# Swaps in a nanobody against glycine cleavage system H protein

The starting design is a 125-residue nanobody that sits against its target, glycine cleavage system H protein, mainly through CDR2 and CDR3.

Target: MTTYYTKEHEWLRVDGDVATVGITAHAAEELGEIVFFEVTAQGAIKQGDSAAVVESVKAASDIYAPVNGEVVEANPALADDPSLINSAPEADGWMFTMRLADAAQLDDLLDAEAYKALIG

Starting binder: DVQLVESGGGLVNPGGSLRLSCAASGRTSSTHVMGWFRQAPGKEREFVVAIGLSGIRYDAVSLEGRFTISRDNAKNTVYLQINSLRPEDTAVYYCASERPGPLRFGDFEDNFDYWGQGTLVTVSS

Backbone model:
């Protein structure tokens, strides 16, 4: 199981051909209190497409598909309690799962060290 | 791109009410947050109110709750109800929407990139 990151502050945890996607603790802190979350994509998505929307007390943001694939499941707990994104962004606050279409795209993503350098 | 079209402006007496509308067309991802600004003659444009896709509201504190925003997501339209109108509310009212973007945002007022042409509200003195 390998974790990748994007410059848009998504994390992608890969286990075989299925990945879990969420936002980093850094992003959750910068956004402030999350009050709304919705997965907007169904089925096939391309890297960089908007897959979900999150809204905080400060702003609304798109969550981008980190790679090509297919959305499998949205986290049902976030419909009732989107603040899980704040309290457990990299655990219970996961946003959706997806099946990977093109594993080579992972080569373009950041590892943990590169992401840490990005956010300083 | 998104296009924003305001309507509902006009001449009203002090103490009256108006309801402004802003219909959005085009890319719906650019309408997650929509809001209203106004510009009185000789003044800088100022933030009035905004509403998120969830219905959460962001009000300018100085307006004392006389301005109420609502939205109809099915019509991609926001409404501004202005009550207890005063002569100082005379201004061009602009609808605005937020550009979609990554997770690093400032406050709502700083993120509006799409603007309508404006609708004039005149409160007689």
């Amino acid at each position: 199981m390998t974790t990748y990151y994007t410059k848009e502050h998504e994390w992608l945890r890969v286990d075989g051909d299925v990945a879990t996607v969420g936002i980093t603790a850094h992003a959750a802190e910068e956004l402030g209190e999350i009050v709304f979350f919705e997965v907007t994509a169904q089925g096939a998505i391309k890297q960089g497409d908007s897959a979900a929307v999150v809204e905080s007390v400060k702003a609304a943001s798109d969550i981008y598909a980190p790679v090509n694939g297919e959305v499998v499941e949205a986290n049902p707990a976030l419909a009732d309690d989107p603040s899980l994104i704040n309290s457990a962004p990299e655990a219970d606050g996961w946003m959706f799962t997806m099946r990977l279409a093109d594993a080579a795209q992972l080569d373009d993503l950041l590892d943990a060290e590169a992401y840490k350098a990005l956010i300083g | 791109d998104v296009q924003l079209v305001e309507s509902g402006g006009g001449l009203v007496n002090p103490g009256g009410s108006l309801r402004l509308s802003c219909a959005a067309s085009g890319r719906t991802s650019s309408t997650h947050v929509m809001g209203w600004f106004r510009q009185a003659p000789g003044k800088e444009r100022e933030f009035v109110v905004a509403i998120g896709l969830s219905g959460i509201r962001y009000d300018a504190v100085s307006l004392e709750g006389r301005f109420t925003i609502s939205r109809d997501n099915a019509k991609n339209t926001v409404y501004l109800q202005i009550n207890s109108l005063r002569p100082e509310d005379t201004a061009v009212y602009y609808c605005a929407s937020e550009r979609p973007g990554p997770l690093r945002f400032g406050d709502f007022e700083d993120n509006f990139d799409y603007w309508g042409q404006g609708t004039l509200v005149t409160v007689s003195s």

Numbering runs sequentially along each chain, without an antibody scheme. In CDR2, binder Leu53, Ser54, Ile56 and Tyr58 meet target Val35, Phe36 and Glu55 through Val57. In CDR3, binder Gly101 pairs backbones with target Asp62, while binder Leu103 rests against target His9, Ile23, Leu31 and Ile63.

Structures and outcomes alike are computed, not measured, with binding judged from each modelled interface. Each trial makes swaps in the incumbent, the best binder so far.

## Trial 1: His32Gln/Pro102Val

Binder His32, in CDR1, rests on target Val53, and binder Pro102, in CDR3, grazes target Glu8, Ser61 and Tyr64. For binding, the pair is predicted to be harmful. No reliable pose emerges, so contacts cannot explain the loss.

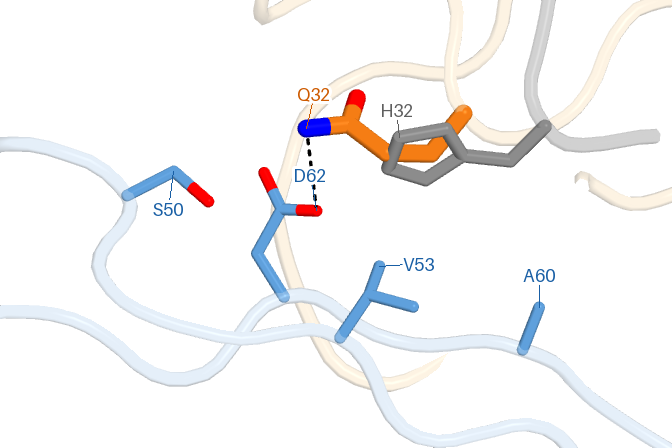
His32Gln, with the old side chain gray, the new one orange, and target Ser50, Val53, Ala60 and Asp62 blue. Only one of the repeated predictions is pictured each time, with dashes for its possible hydrogen bonds; the text counts only contacts that most of the models share.

## Trial 2: Ser54Asn/Asn111Phe

Binder Ser54 touches target Phe36 and hydrogen-bonds to target Glu55, while binder Asn111, in CDR3, brushes target Ala59. What follows for modelled binding is impairment. The variant's placement is uncertain, and neither swap can be blamed separately.

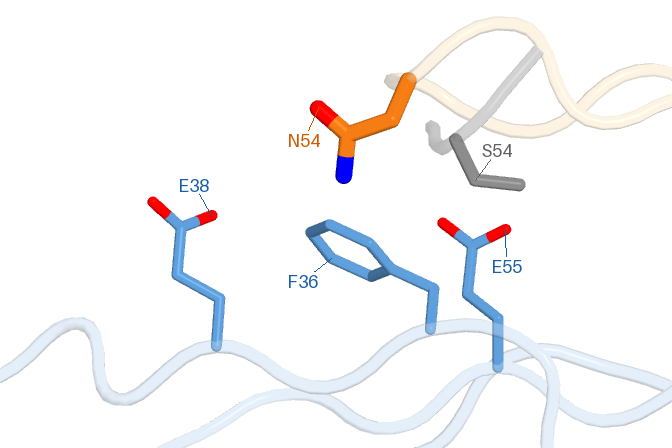
Ser54Asn beside target Phe36, Glu38 and Glu55.

## Trial 3: Leu53Ala/Pro102Val

The backbone of binder Leu53 hydrogen-bonds to target Glu55, and binder Pro102 makes only glancing contacts. From what the model says, these swaps likely diminish binding. There is no dependable pose. Both variants with Pro102Val fall behind, so proline's rigidity may help shape CDR3.

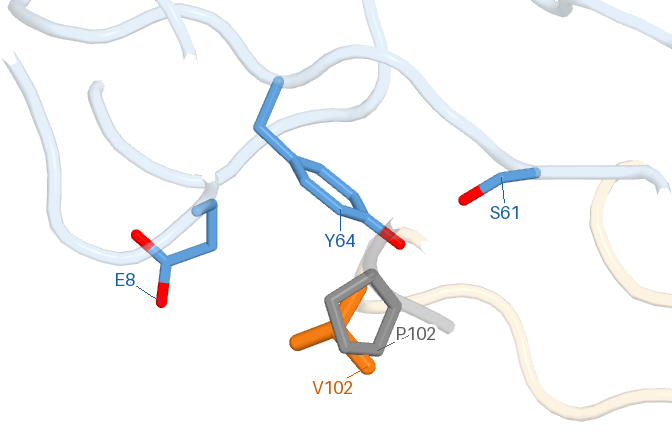
Pro102Val near target Glu8, Ser61 and Tyr64.

## Trial 4: Glu98Gln/Gly106Tyr

In CDR3, binder Glu98 skims target Ala59 and Ala60, and binder Gly106 just reaches target Lys58. Predicted affinity goes up sharply, and this variant becomes the incumbent.

The pose shifts. Binder Tyr106 lies along target Val57 through Ala60, hydrogen-bonds to the backbone of target Ser56 and Ala59, and pairs backbones with target Lys58. Binder Arg104 gains a backbone pairing with target Ala60, while binder His32 leaves target Val53. Binder Gln98 has no lasting contact. Tyrosine plausibly suits this stretch because small target side chains leave room for a ring and expose backbone to its hydroxyl, though neither swap is tested alone.

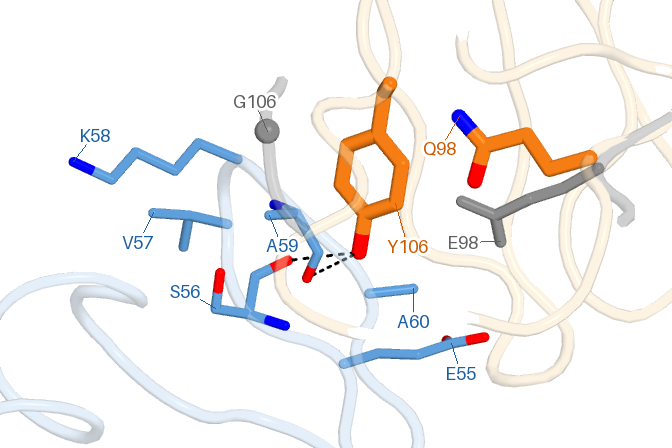
Glu98Gln/Gly106Tyr with target Glu55 through Ala60, the old binder overlaid on the new pose.

## Trial 5: Leu103Ile/Asp107Asn

Binder Leu103 now leans on target Glu30 and Leu31, its backbone bonded to target Ser61. Binder Asp107 has no regular partner on the target. For binding, the change is computed to be detrimental.

In an altered pose, binder Ile103 meets target His9, Ala27, Leu31 and Ile63. Binder Arg104 loses its pairing with target Ala60, and binder Phe105 leaves target Lys58 and Ala59, which may account for the decline.

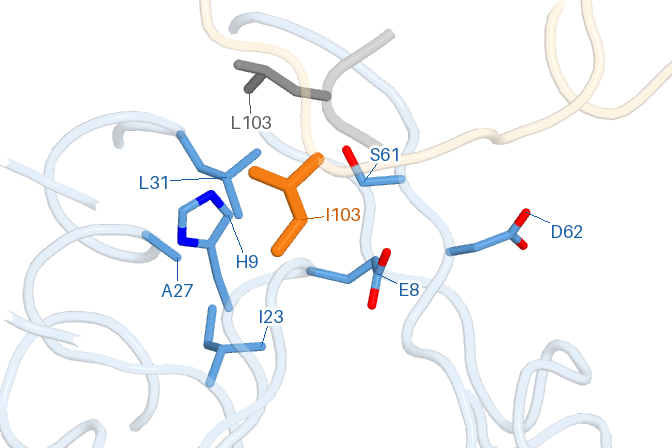
Leu103Ile among target His9, Ile23, Ala27 and Leu31.

## Trial 6: Pro100Val/Gly101Pro

Binder Pro100 lightly touches target Asp62 and Tyr64, and the backbone of binder Gly101 hydrogen-bonds to target Asp62. The expected consequence for binding is severe impairment.

The complex cannot be placed reliably. Proline lacks an amide hydrogen and restricts the backbone, so it could disrupt that bonding, although the neighbouring swap may also reshape the loop.

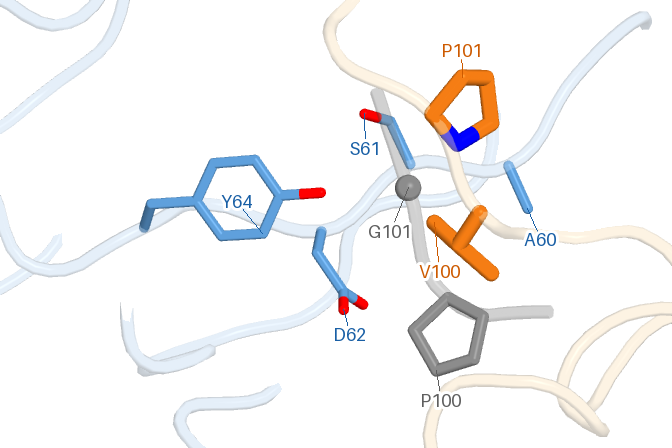
Pro100Val/Gly101Pro near target Ala60, Ser61, Asp62 and Tyr64.

## Trial 7: Leu103Asp/Tyr106Ala

Binder Leu103 contacts the target helix at Glu30 and Leu31, while binder Tyr106 covers target Val57 through Ala60. According to the model, the pair likely diminishes binding greatly.

Neither new residue holds a contact. The binder moves, and its Arg104 gains a salt bridge to target Glu10, but the backbone pairings with target Ala60 and Asp62 disappear. Putting charge beside a nonpolar patch and removing the ring are both plausible costs.

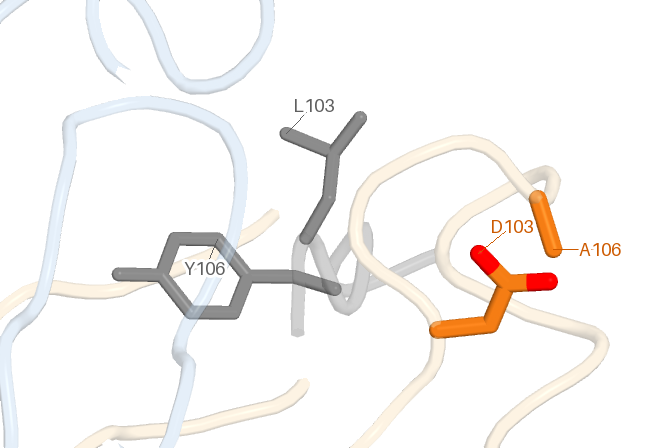
Leu103Asp/Tyr106Ala, with the old binder overlaid on the new pose.

## Trial 8: Gly101Gln/Leu103Tyr

Binder Gly101 bonds to target Asp62, and binder Leu103 sits against target Glu30 and Leu31. Predicted affinity goes down steeply.

In the rearranged complex, binder Gln101 only brushes target Ser61 and Tyr64, and binder Tyr103 lies on target Glu8 and His9. The backbone pairing with target Ala60 also goes. The larger side chains probably do not fit the incumbent's pose.

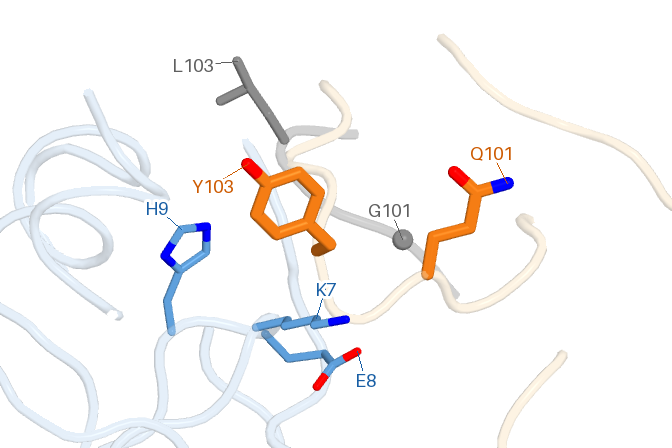
Gly101Gln/Leu103Tyr with target Lys7, Glu8 and His9, the old binder overlaid on the new pose.

## Trial 9: Leu53Trp/Ser54His

Both binder residues hydrogen-bond to target Glu55, and Ser54 also touches target Phe36. For binding, the swaps are predicted to be roughly inconsequential, and the incumbent stays.

Binder Trp53 hardly reaches target Glu55, but binder His54 preserves serine's contacts. That continuity may explain why the added bulk is tolerated.

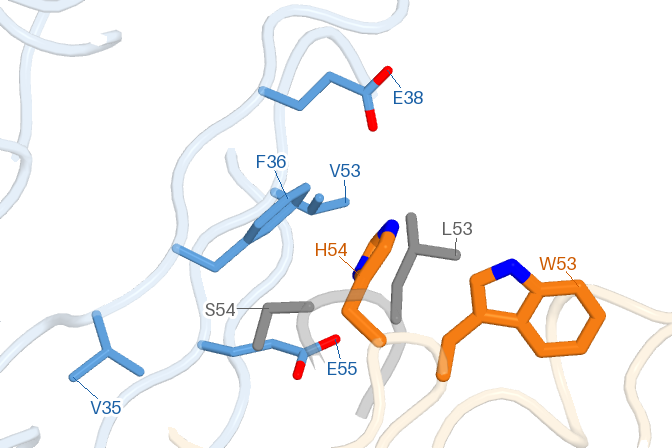
Leu53Trp/Ser54His beside target Val35, Phe36 and Glu55.

## Trial 10: Pro102Asp/Tyr106Phe

Binder Pro102 rests on target Tyr64, and binder Tyr106 bonds to the backbone of target Ser56 and Ala59. What follows for computed binding is a large impairment.

The pose changes, leaving binder Asp102 without a stable contact and binder Phe106 merely grazing target Lys58 and Ala59. Tyrosine's hydroxyl may be what holds the ring in place, but the loss of proline confounds that reading.

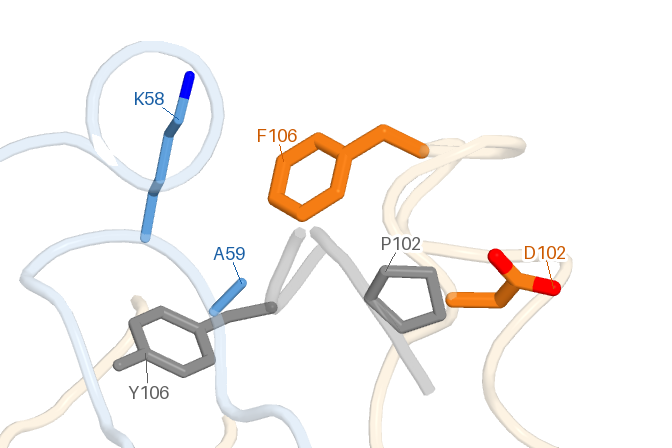
Pro102Asp/Tyr106Phe with target Lys58 and Ala59, the old binder overlaid on the new pose.

## Trial 11: Leu103Ile/Phe105Arg

Binder Leu103 touches target Glu30 and Leu31, and binder Phe105 lies against target Lys58 and Ala59. The model indicates that this pair likely enhances binding, and both swaps join the incumbent.

Binder Ile103 keeps leucine's contacts and adds target Ala27, while binder Arg105 stays against target Lys58. Isoleucine's branching may fit the helix better, and arginine may suit this acidic target, though it forms no salt bridge. Leu103Ile fares worse alongside Asp107Asn, so the accompanying swap appears to matter.

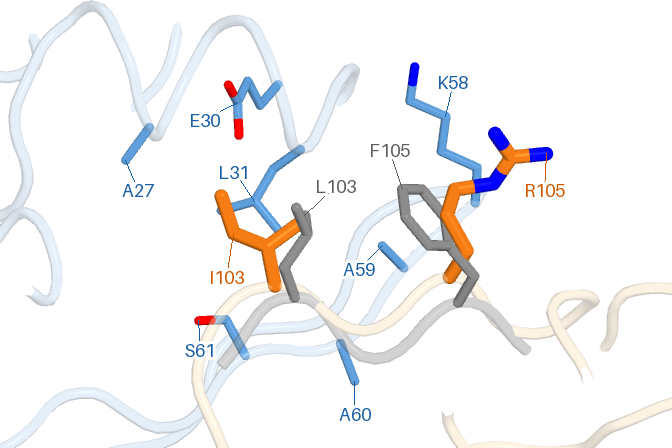
Leu103Ile/Phe105Arg with target Ala27, Glu30, Leu31 and Lys58.

## Trial 12: Pro102Glu/Tyr106Asn

Binder Pro102 meets target Tyr64, and binder Tyr106 spans target Ser56 through Ala60. Predicted affinity falls a long way. No trustworthy pose results. Asparagine is probably too small to stand in for tyrosine, and glutamate may loosen the loop while adding unfavorable charge.

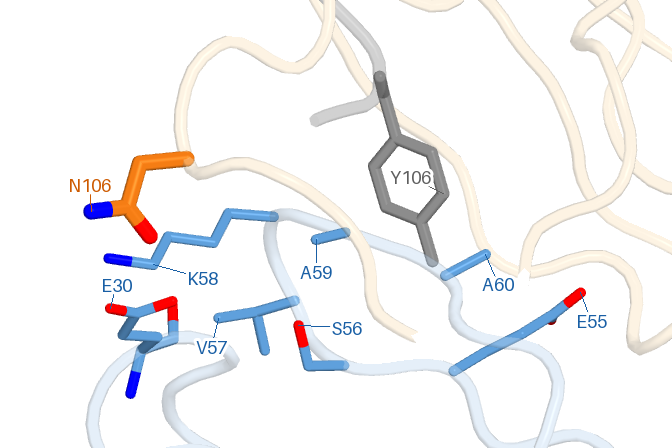
Tyr106Asn with target Ser56 through Ala60, the variant overlaid on the earlier pose.

## Trial 13: Ile56Gln/Arg104Ile

Binder Ile56 contacts target Val35, Glu55 and Val57. Binder Arg104 touches and pairs backbones with target Ala60, and forms a salt bridge with target Asp62. For binding, these swaps are expected to be harmful.

Binder Gln56 retains only target Val35, and binder Ile104 only the backbone pairing. Reduced packing and the missing salt bridge could each contribute.

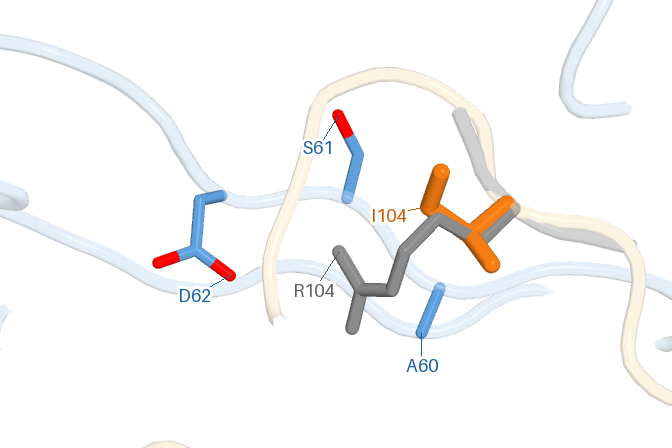
Arg104Ile beside target Ala60, Ser61 and Asp62.

## Trial 14: Ser54Phe/Gly101Val

Binder Ser54 hydrogen-bonds to target Glu55, and the backbone of binder Gly101 to target Asp62 and Tyr64. The modelled result for binding is major impairment.

The pose is unresolved. Unlike serine or histidine, phenylalanine has no side-chain hydrogen-bond donor, and valine may distort the backbone where glycine approaches the target.

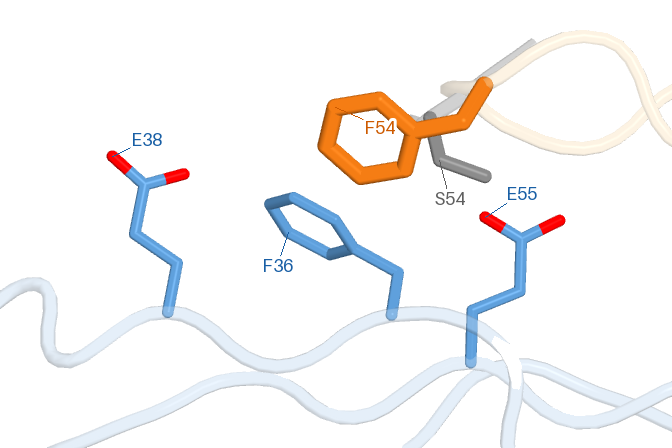
Ser54Phe near target Phe36, Glu38 and Glu55.

## Trial 15: Arg105Phe/Tyr106Gly

Binder Arg105, on target Lys58, and binder Tyr106, along target Ser56 through Ala60, revert to the starting residues. By the model's account, this likely weakens binding substantially.

The binder repositions, with its Phe105 on target His9, His26 and Glu30 and its Gly106 holding no contact. The replaced pair probably helps seat CDR3 on the target loop.

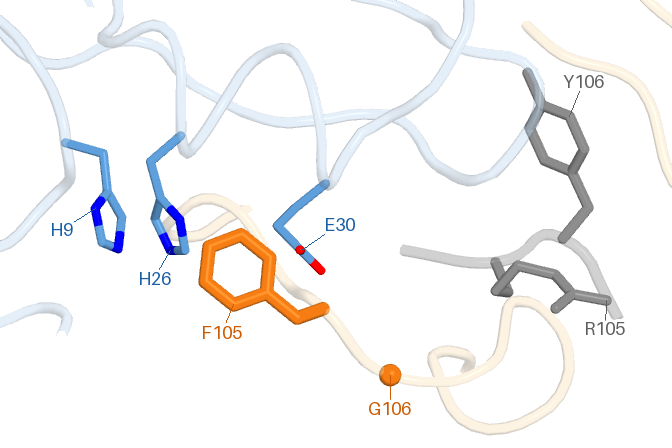
Arg105Phe/Tyr106Gly with target His9, His26 and Glu30, the old binder overlaid on the new pose.

## Trial 16: Gly101Asp/Tyr106Asn

Binder Gly101 bonds to target Asp62 and Tyr64, and binder Tyr106 to target Ser56, Lys58 and Ala59. Predicted affinity drops heavily. Without a credible pose, reasons are tentative: the new aspartate may repel target Asp62, and asparagine lacks the ring's packing surface.

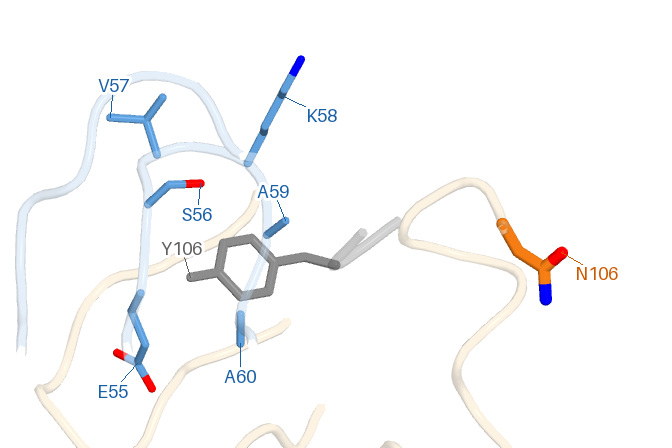
Tyr106Asn near target Glu55 through Ala60, the variant overlaid on the earlier pose.

## Trial 17: Tyr58Ser/Ile103Arg

Binder Tyr58 leans on target Lys58, and binder Ile103 on target Ala27, Glu30 and Leu31. For binding, the pair is computed to be unfavorable.

Binder Ser58 only skims target Val57. Binder Arg103 forms salt bridges with target Glu8 and Glu30, but binder Arg104 loses its own with target Asp62. The new charge pairs apparently do not repay that loss and the reduced packing.

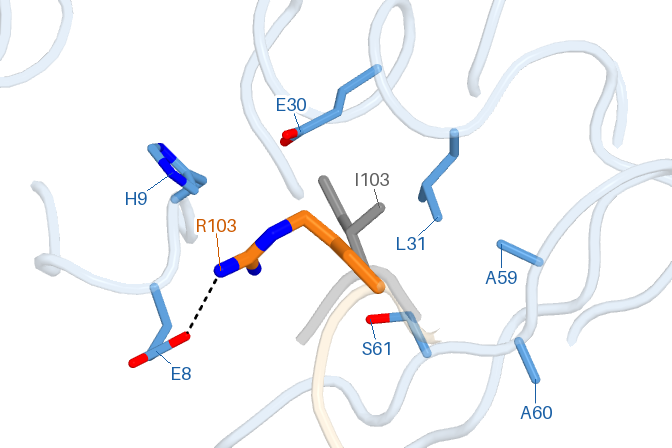
Ile103Arg among target Glu8, Glu30, Leu31 and Ser61.

## Glu98Gln/Leu103Ile/Phe105Arg/Gly106Tyr

The best design overall is the incumbent from trial 11. Its interface is modelled with confidence, and its predicted binding is far better than the starting design's.

Final binder: DVQLVESGGGLVNPGGSLRLSCAASGRTSSTHVMGWFRQAPGKEREFVVAIGLSGIRYDAVSLEGRFTISRDNAKNTVYLQINSLRPEDTAVYYCASQRPGPIRRYDFEDNFDYWGQGTLVTVSS

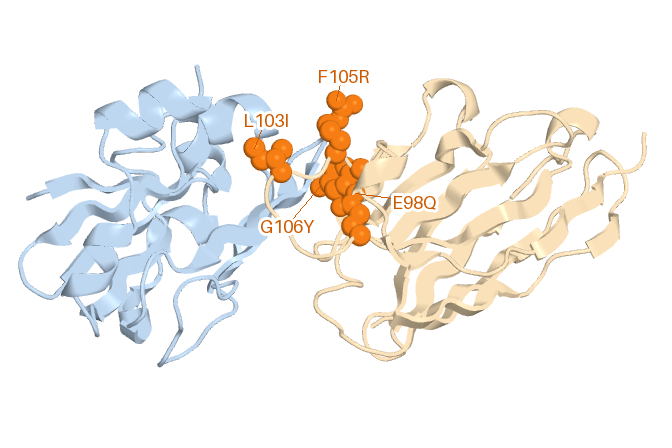
The whole final complex, target pale blue and binder pale orange, with side chains that differ from the start as orange spheres.

## What this target wants from a binder

The predictions favor a CDR3 that pairs backbones with target Lys58, Ala60 and Asp62. Because swaps come in pairs, preferences at single positions are inferences. In the binder, they point to Gly101 for a close backbone approach, a rigid Pro102 against target Tyr64, and a medium-sized aliphatic residue at 103 against the target helix, best as Ile103 together with Arg105. Binder Arg104 supplies positive charge for target Asp62, and binder Tyr106 supplies both ring and hydroxyl for target Ser56 through Ala60.

In CDR2, the predictions favor a hydrogen-bonding serine or histidine at binder position 54 facing target Glu55, with binder Ile56 and Tyr58 kept for packing. They disfavor variants that replace binder Gly101, Pro102 or Tyr106, put a charged or aromatic residue at binder position 103, or gain new salt bridges at the expense of the contacts with target Ala60 and Asp62.